# Fitting a nanobody to a Deinococcus response regulator

A protein surface that mixes charged, polar and small hydrophobic side chains poses an awkward chemical problem. Its polar groups are already well served by water, so a binder that covers them must offer replacement hydrogen bonds, while its nonpolar patches reward only a close fit. Here that surface belongs to a response regulator transcription factor from Deinococcus, possibly just one domain of it, and the binder is a nanobody of 123 residues.

All structures and binding outcomes below come from computational prediction, and none has been measured in an experiment.

Target sequence: MDGIQTAAEVKRGWPGSGIRVPHATSPLTPRETEVLRLIADGQGNREIAEQLGMSVSTVKLHVQDILVKLRAADRTQAAVQALRRGLL

Starting nanobody: QVKLEESGGGSVQAGGSLRLSCAASGHISSTEFMGWFRQVPGKEREGVARITRSGSLAWYADSVRDRFTISQDNAKNTVYLQMNSLKLEDTAIYYCTLGRHLAPANEADVDVWGQGTQVTVSS

Predicted structure:
Amino acid sequence: MDGIQTAAEVKRGWPGSGIRVPHATSPLTPRETEVLRLIADGQGNREIAEQLGMSVSTVKLHVQDILVKLRAADRTQAAVQALRRGLL
Amino acid sequence: QVKLEESGGGSVQAGGSLRLSCAASGHISSTEFMGWFRQVPGKEREGVARITRSGSLAWYADSVRDRFTISQDNAKNTVYLQMNSLKLEDTAIYYCTLGRHLAPANEADVDVWGQGTQVTVSS
Repeated sequence: MDGIQTAAEVKRGWPGSGIRVPHATSPLTPRETEVLRLIADGQGNREIAEQLGMSVSTVKLHVQDILVKLRAADRTQAAVQALRRGLL
Repeated sequence: QVKLEESGGGSVQAGGSLRLSCAASGHISSTEFMGWFRQVPGKEREGVARITRSGSLAWYADSVRDRFTISQDNAKNTVYLQMNSLKLEDTAIYYCTLGRHLAPANEADVDVWGQGTQVTVSS
């Protein structure tokens, strides 16, 4: 074991930098929950972008993060999980 | 079809640093993850690091955690691998990859491989 690493303040989720994150342990952010609710309502990315005041590209980023956090293979599975688990 | 183009490989002394880059051309879906695998001579290809397109979540192999940092520039469909405190055992061909999981179990996860870039660490 070497000494103290210089990453004395290694923080999860900082932009542009990654550290190891355990599977399915990160909670959804409020913004991700808003996106997930609209996914569960059957809205597509363009409609979600319009409703939440963000770009379609930004919606796609949120969708991927939601899929990772829920361990869902796709939007349909994410919507099913959201309803079954009461995440909304 | 997505194509991956790596750059930044080379030779460096142990303890040194290198930064790899990989640009993707074509469409990448929300179910796909960019990152890096490597092949140490005589061994199977192994995952190194992956990152979400937002950059908020990342995975690292245990052997490189705390020494390597993956990052992204989503606007350019590009990922970077900053490799610090390099060791002789990090000598390998590094492949940019596109695969199905943030934390790949093995190389079967990979749908698209780059051509690879050599990293050589010497004493």

Residues are numbered sequentially along each chain, without an antibody numbering scheme. Every substitution is in the binder, in one of the loops CDR1, CDR2 and CDR3. Each variant is built from the incumbent, the best design so far, and compared with it. The first incumbent is the starting nanobody, which has no reliably predicted position on the target.

## Around CDR2

Problem: What does T31N/E32R/G55E/L57I, spread over CDR1 and CDR2, do to the starting design?

Solution: It is predicted to be deleterious. The set reverses the charge at binder position 32 and puts an acid in place of flexible Gly55. Neither design docks convincingly, so there are no contacts to explain the result.

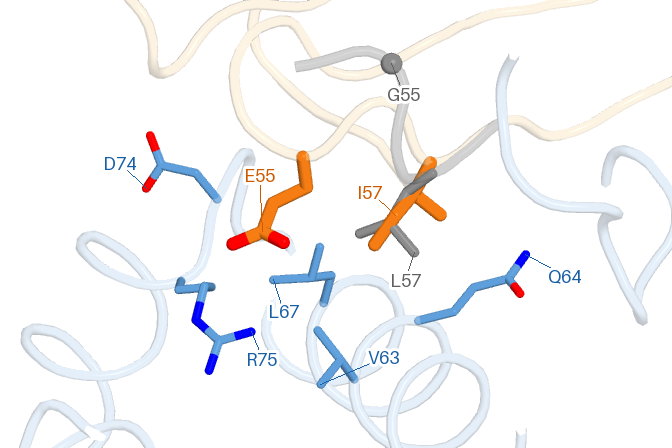
L57I and G55E in an overlay with target Val63, Gln64, Leu67, Asp74 and Arg75, with old side chains in gray, new ones in orange and target residues in blue. Only one of the repeated predictions is pictured each time, with dashes for its possible hydrogen bonds; a bond that most other predictions lack is treated as absent in the text.

Problem: How does L57I in CDR2 fare by itself?

Solution: It is predicted to be neutral and is not kept. Isoleucine is as large and hydrophobic as leucine but branches closer to the backbone. That change of shape alone leaves the binder's placement uncertain.

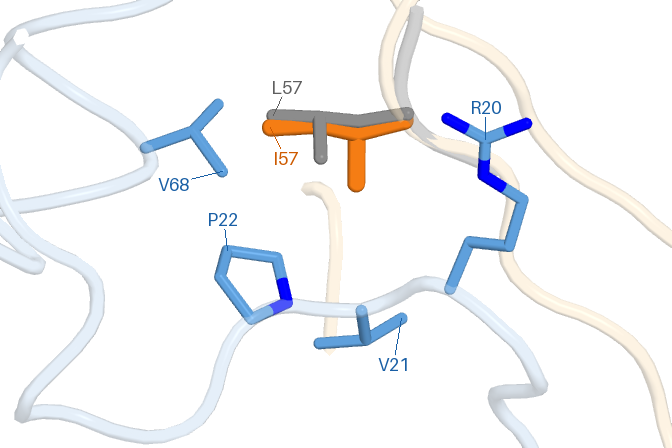
L57I in an overlay with target Arg20, Val21, Pro22 and Val68.

Problem: What follows from T31V/T52S/R53K/L102H, which touches all three loops?

Solution: The variant ranks worse. The CDR2 substitutions conserve a hydroxyl and a positive charge, while CDR1 becomes less polar and CDR3 more so. Without a dependable complex, none can be singled out.

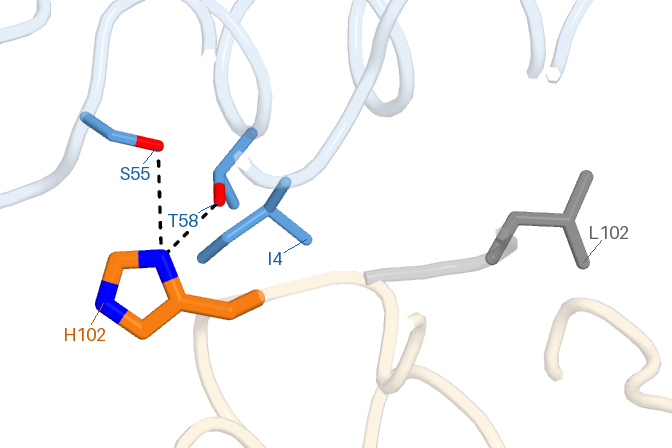
L102H in an overlay with target Ile4, Ser55 and Thr58.

Problem: How does S30H/T52K/S56D/L57F in CDR1 and CDR2 compare with the incumbent?

Solution: Predicted binding is weaker. Small hydroxyl side chains give way to an imidazole and to charged groups, and binder position 57 becomes aromatic. No trustworthy interface emerges to show which change matters.

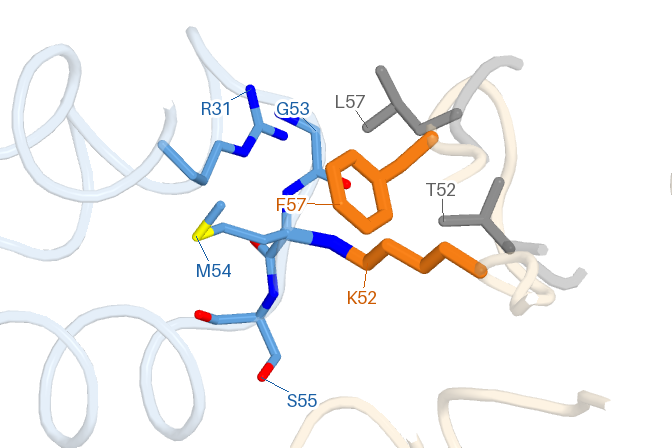
L57F and T52K in an overlay with target Arg31, Gly53, Met54 and Ser55.

Problem: What is the effect of S29A/S54G/S56T/A58P, mostly in CDR2?

Solution: This set also ranks worse. Glycine loosens a backbone and proline restricts it, so the loop's preferred shape may change, but the docking is too uncertain to tell.

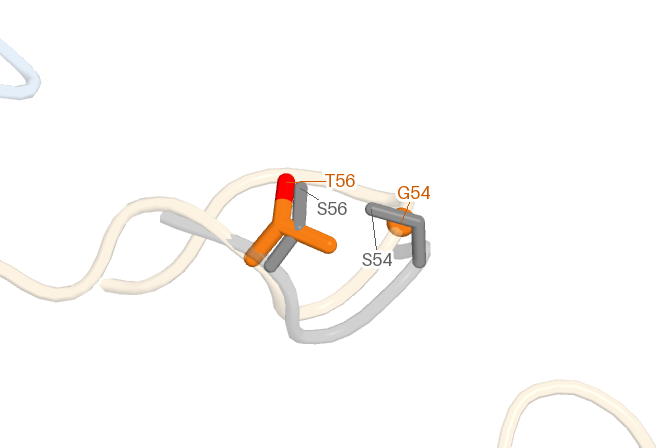
S56T and S54G in an overlay, with no target residue near enough to be drawn.

Problem: What happens when CDR2 takes S54D/L57F?

Solution: The pair is predicted to be deleterious. It adds a negative charge and an aromatic ring, and neither finds an identifiable partner on the target.

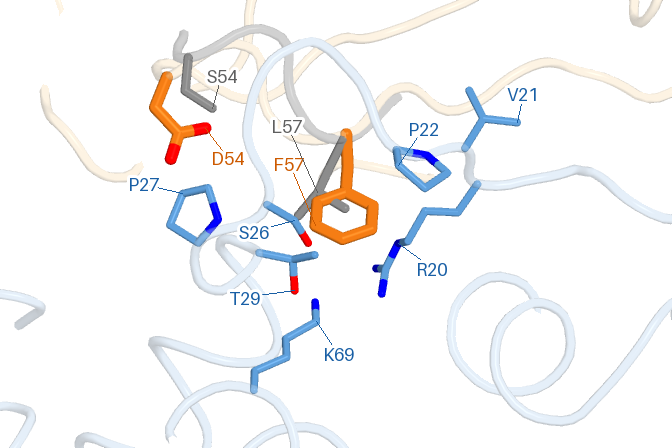
L57F and S54D in an overlay with target residues including Arg20, Val21, Pro22 and Lys69.

Problem: What does the single CDR2 substitution S54I do?

Solution: Predicted binding weakens. Here the loss belongs to one change, from a small hydroxyl side chain to a branched hydrocarbon, although the unsettled complex offers no structural reason.

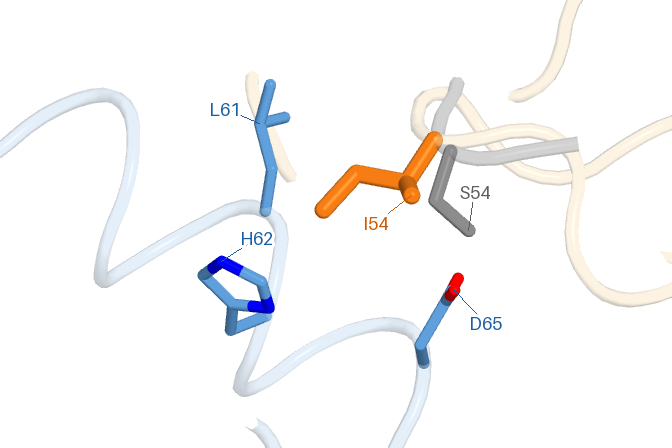
S54I in an overlay with target Leu61, His62 and Asp65.

Problem: How does E32L/S56D, which removes an acid from CDR1 and adds one to CDR2, perform?

Solution: It ranks worse, again with no credible binding mode to interpret. The starting nanobody remains the incumbent.

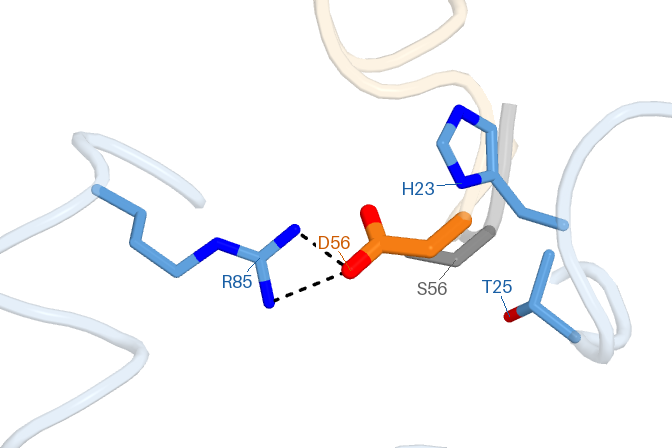
S56D in an overlay with target His23, Thr25 and Arg85.

## CDR3 and its neighbours

Problem: What comes of L57I/A103Y, pairing a CDR2 substitution with one in CDR3?

Solution: The pair is predicted to be beneficial and becomes the incumbent. The binder now docks in a well-defined way. Its Ile57 lies against Asp65, Val68 and Lys69 in a target helix, and its Tyr103 rests against target Val21.

Isoleucine suits such a spot because valine and the carbon chain of lysine both offer nonpolar surface. Since L57I alone was neutral, the gain appears to need Tyr103, but whether tyrosine would suffice alone is untested.

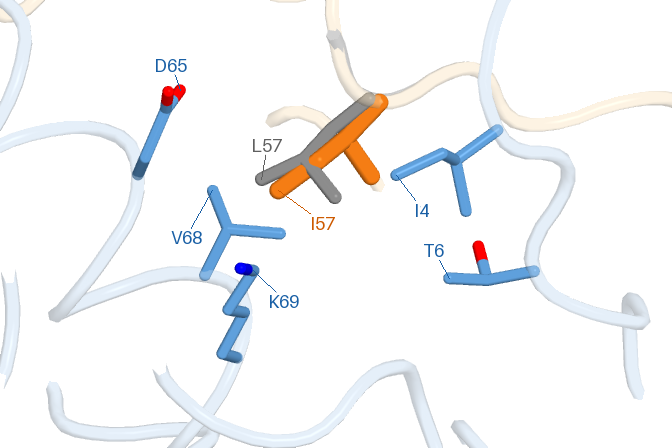
L57I in an overlay with target Ile4, Thr6, Asp65, Val68 and Lys69.

Problem: What does E32Y/I57L, which makes a CDR1 residue aromatic and restores leucine in CDR2, do?

Solution: It ranks far worse, and the defined binding mode disappears. In the incumbent, binder Glu32 hydrogen-bonds through its backbone to target Gln64, while binder Ile57 covers target Asp65, Val68 and Lys69. Tyrosine retains the same backbone groups, so the altered branching at 57 is the more likely cause, though this pair cannot establish that.

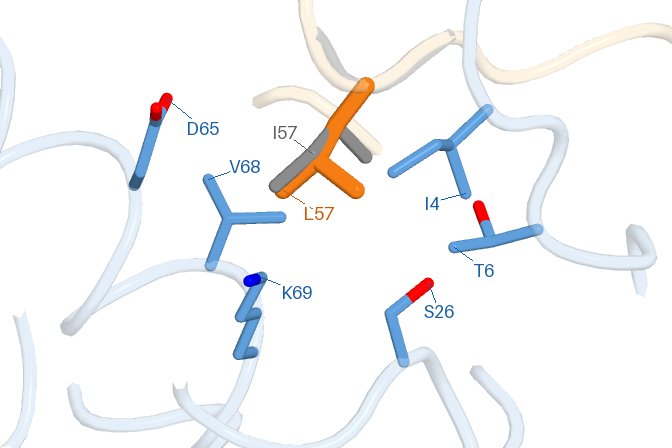
I57L in an overlay with target residues including Asp65, Val68 and Lys69.

Problem: How does the larger ring system of Y103W affect CDR3?

Solution: The substitution is predicted to be neutral, so tyrosine stays. The binder shifts, and where its Tyr103 met target Val21, Trp103 meets target Val68 and Arg71. An indole can lie well against both valine and arginine, but the exchange of partners brings no evident net gain.

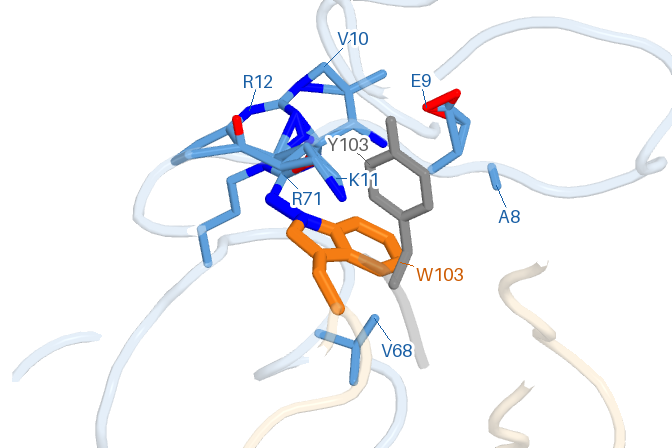
Y103W with target residues including Val10, Lys11, Val68 and Arg71.

Problem: What is the result of F33M/R53K/S56G/P104A across the three loops?

Solution: Predicted binding is far weaker, and the binder can no longer be placed reliably. In the incumbent, binder Phe33 presses against target Gln64 and Val68. Binder Arg53 lies along that same Gln64 and hydrogen-bonds to it through its own backbone, binder Ser56 hydrogen-bonds to target Asp65, and binder Pro104 only grazes target Ile19.

Glycine has no hydroxyl to offer the aspartate, and methionine lacks the rigid face of phenylalanine. Either loss could matter, but the blame cannot be divided among the four substitutions.

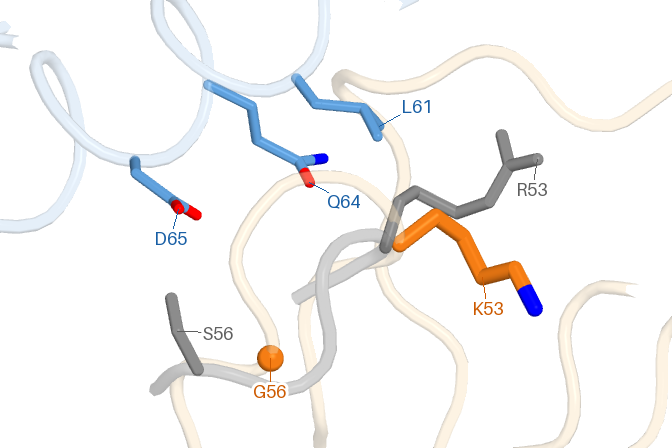
S56G and R53K in an overlay with target Leu61, Gln64 and Asp65.

Problem: What does L102W in CDR3 do by itself?

Solution: It ranks better and is carried forward. Binder Leu102 touched target Val68, and Trp102 does too, with the nanobody now in a different pose. The broad indole may cover the valine more fully, or may favor the new orientation. The partner is unchanged, so the contacts alone do not decide the matter.

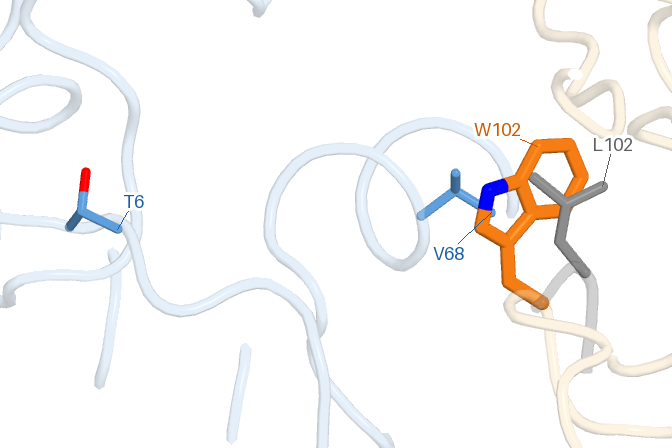
L102W with target Thr6 and Val68.

Problem: How does T52Y/W102I, which adds a ring to CDR2 and takes one from CDR3, fare?

Solution: It is predicted to be strongly deleterious, leaving no dependable complex. In the incumbent, binder Thr52 hydrogen-bonds to target Asp65 and touches target Val68, which binder Trp102 also covers. Tyrosine carries its hydroxyl much farther from the backbone and may not fit, while isoleucine offers less surface than tryptophan. Either change or both could be responsible.

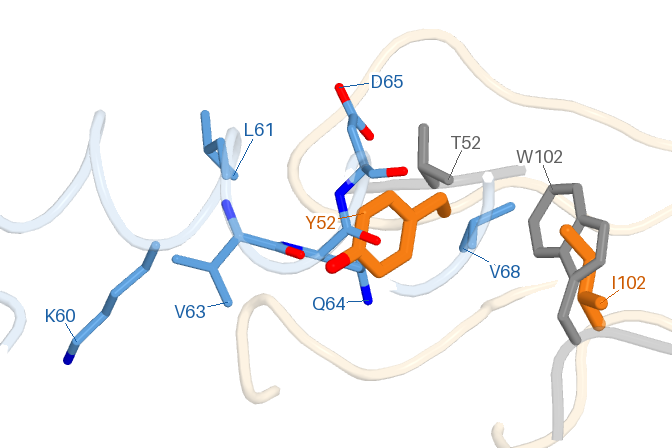
T52Y and W102I in an overlay with target residues including Leu61, Gln64, Asp65 and Val68.

## The CDR1 side of the interface

Problem: What is the effect of E32Y alone in CDR1?

Solution: The variant ranks about the same and is not kept. The pose shifts, but binder residue 32 still hydrogen-bonds to target Gln64 through its backbone, which plausibly explains why the side chain matters little. This strengthens the suspicion that I57L caused the earlier loss with E32Y/I57L, although the incumbent has since gained Trp102.

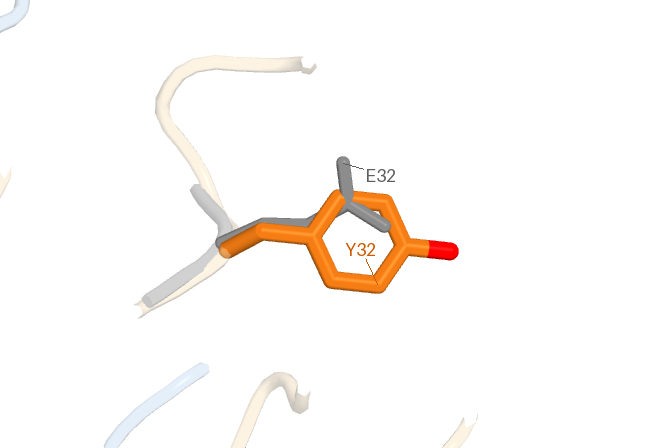
E32Y in an overlay, with no target residue close enough to be drawn.

Problem: What happens with S30T/E32Y/A58S/P104N, involving all three loops?

Solution: Predicted binding is stronger, and all four substitutions enter the incumbent. Their own contacts explain little. Binder Thr30, like serine before it, rests against target Lys60 and makes a backbone hydrogen bond to target Gln64. Binder Tyr32 keeps its backbone bond to that glutamine, and binder positions 58 and 104 make no persistent contact before or after.

The contacts change elsewhere as the pose shifts. Binder Tyr103 now lies against target Val68 and hydrogen-bonds to its backbone, while binder Thr52 loses touch with that valine. The gain may come from this reseating of CDR3, but no single substitution can take the credit.

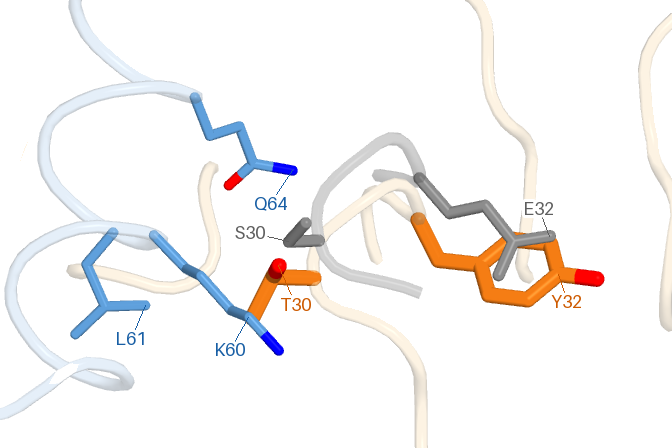
S30T and E32Y with target Lys60, Leu61 and Gln64.

Problem: What does T52V/S54Y do in neighbouring CDR2?

Solution: It ranks far worse, and the predicted docking becomes unreliable. Binder Thr52 and Ser54 both hydrogen-bond to target Asp65 in the incumbent. Valine mimics threonine's shape without its hydroxyl, and tyrosine holds its hydroxyl at the end of a bulky ring. A covered carboxylate needs well-placed donors, so losing them is a likely explanation, though the two substitutions are not separated.

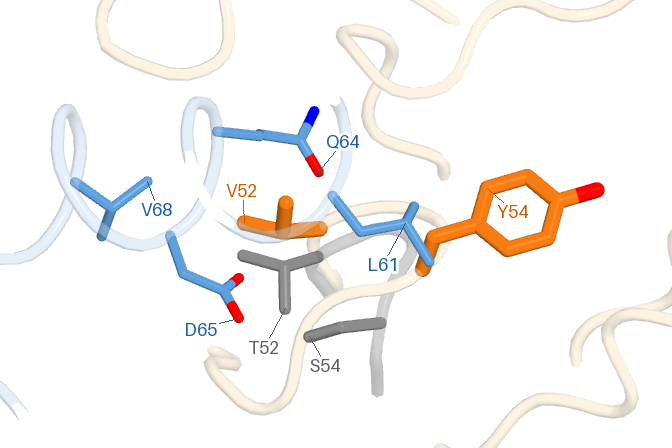
S54Y and T52V in an overlay with target Leu61, Gln64, Asp65 and Val68.

Problem: How does T30Q in CDR1 compare with the incumbent?

Solution: It is predicted to be deleterious, so threonine stays. The pose shifts, yet binder Gln30 still touches target Lys60 and keeps the backbone hydrogen bond to target Gln64. The contacts therefore do not explain the loss. A longer, more flexible side chain may simply sit less well here than a compact one.

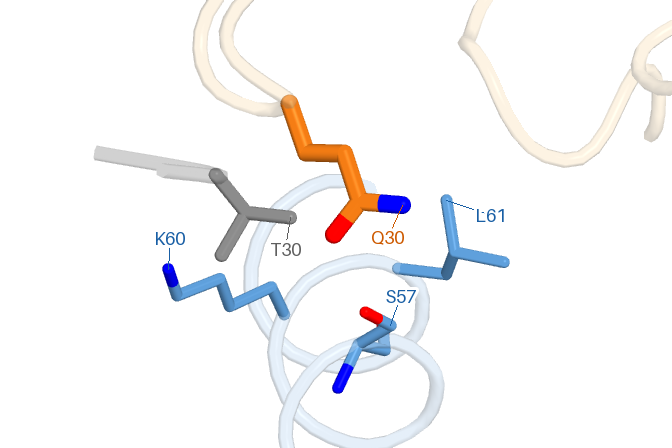
T30Q with target Ser57, Lys60 and Leu61.

## What the target asks of a binder

The best design carries S30T/E32Y/L57I/A58S/L102W/A103Y/P104N. It ranks far better than the starting nanobody, and its interface is predicted with confidence.

Final nanobody: QVKLEESGGGSVQAGGSLRLSCAASGHISTTYFMGWFRQVPGKEREGVARITRSGSISWYADSVRDRFTISQDNAKNTVYLQMNSLKLEDTAIYYCTLGRHWYNANEADVDVWGQGTQVTVSS

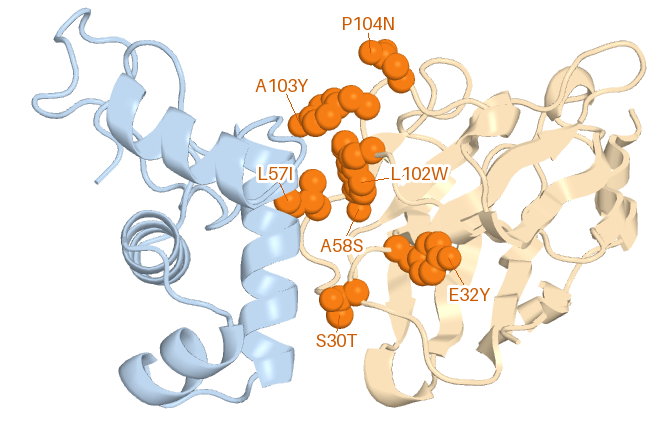
The whole final complex, with the target in pale blue, the binder in pale orange and the side chains that differ from the start as orange spheres.

The predictions favor a binder that engages the target's helical residues Lys60, Gln64, Asp65, Val68 and Lys69, and reaches Arg71 in the loop beyond.

Target Asp65 appears to want short hydroxyl side chains, supplied by binder Thr52, Ser54 and Ser56. Every variant that altered any of these ranked worse, although most carried other substitutions too. Target Gln64 is held by the binder's backbone at positions 30, 32 and 53, with binder Phe33 and Arg53 lying against it. Binder position 32 accepts glutamate or tyrosine, while position 30, beside target Lys60, does better with threonine than with glutamine.

Target Val68 is the nonpolar centre, surrounded by binder Phe33, Ile57, Trp102 and Tyr103. The predictions favor tryptophan over leucine at 102 and, less directly, isoleucine over leucine at 57. An aromatic residue suits 103, where tyrosine ends up bonding to the backbone of target Val68 and lying against target Arg71, and where tryptophan brought no advantage when tried.

The predictions thus argue against removing the CDR2 hydroxyls, replacing them with bulky or charged groups, or stripping away the aromatic rings around the target's valine.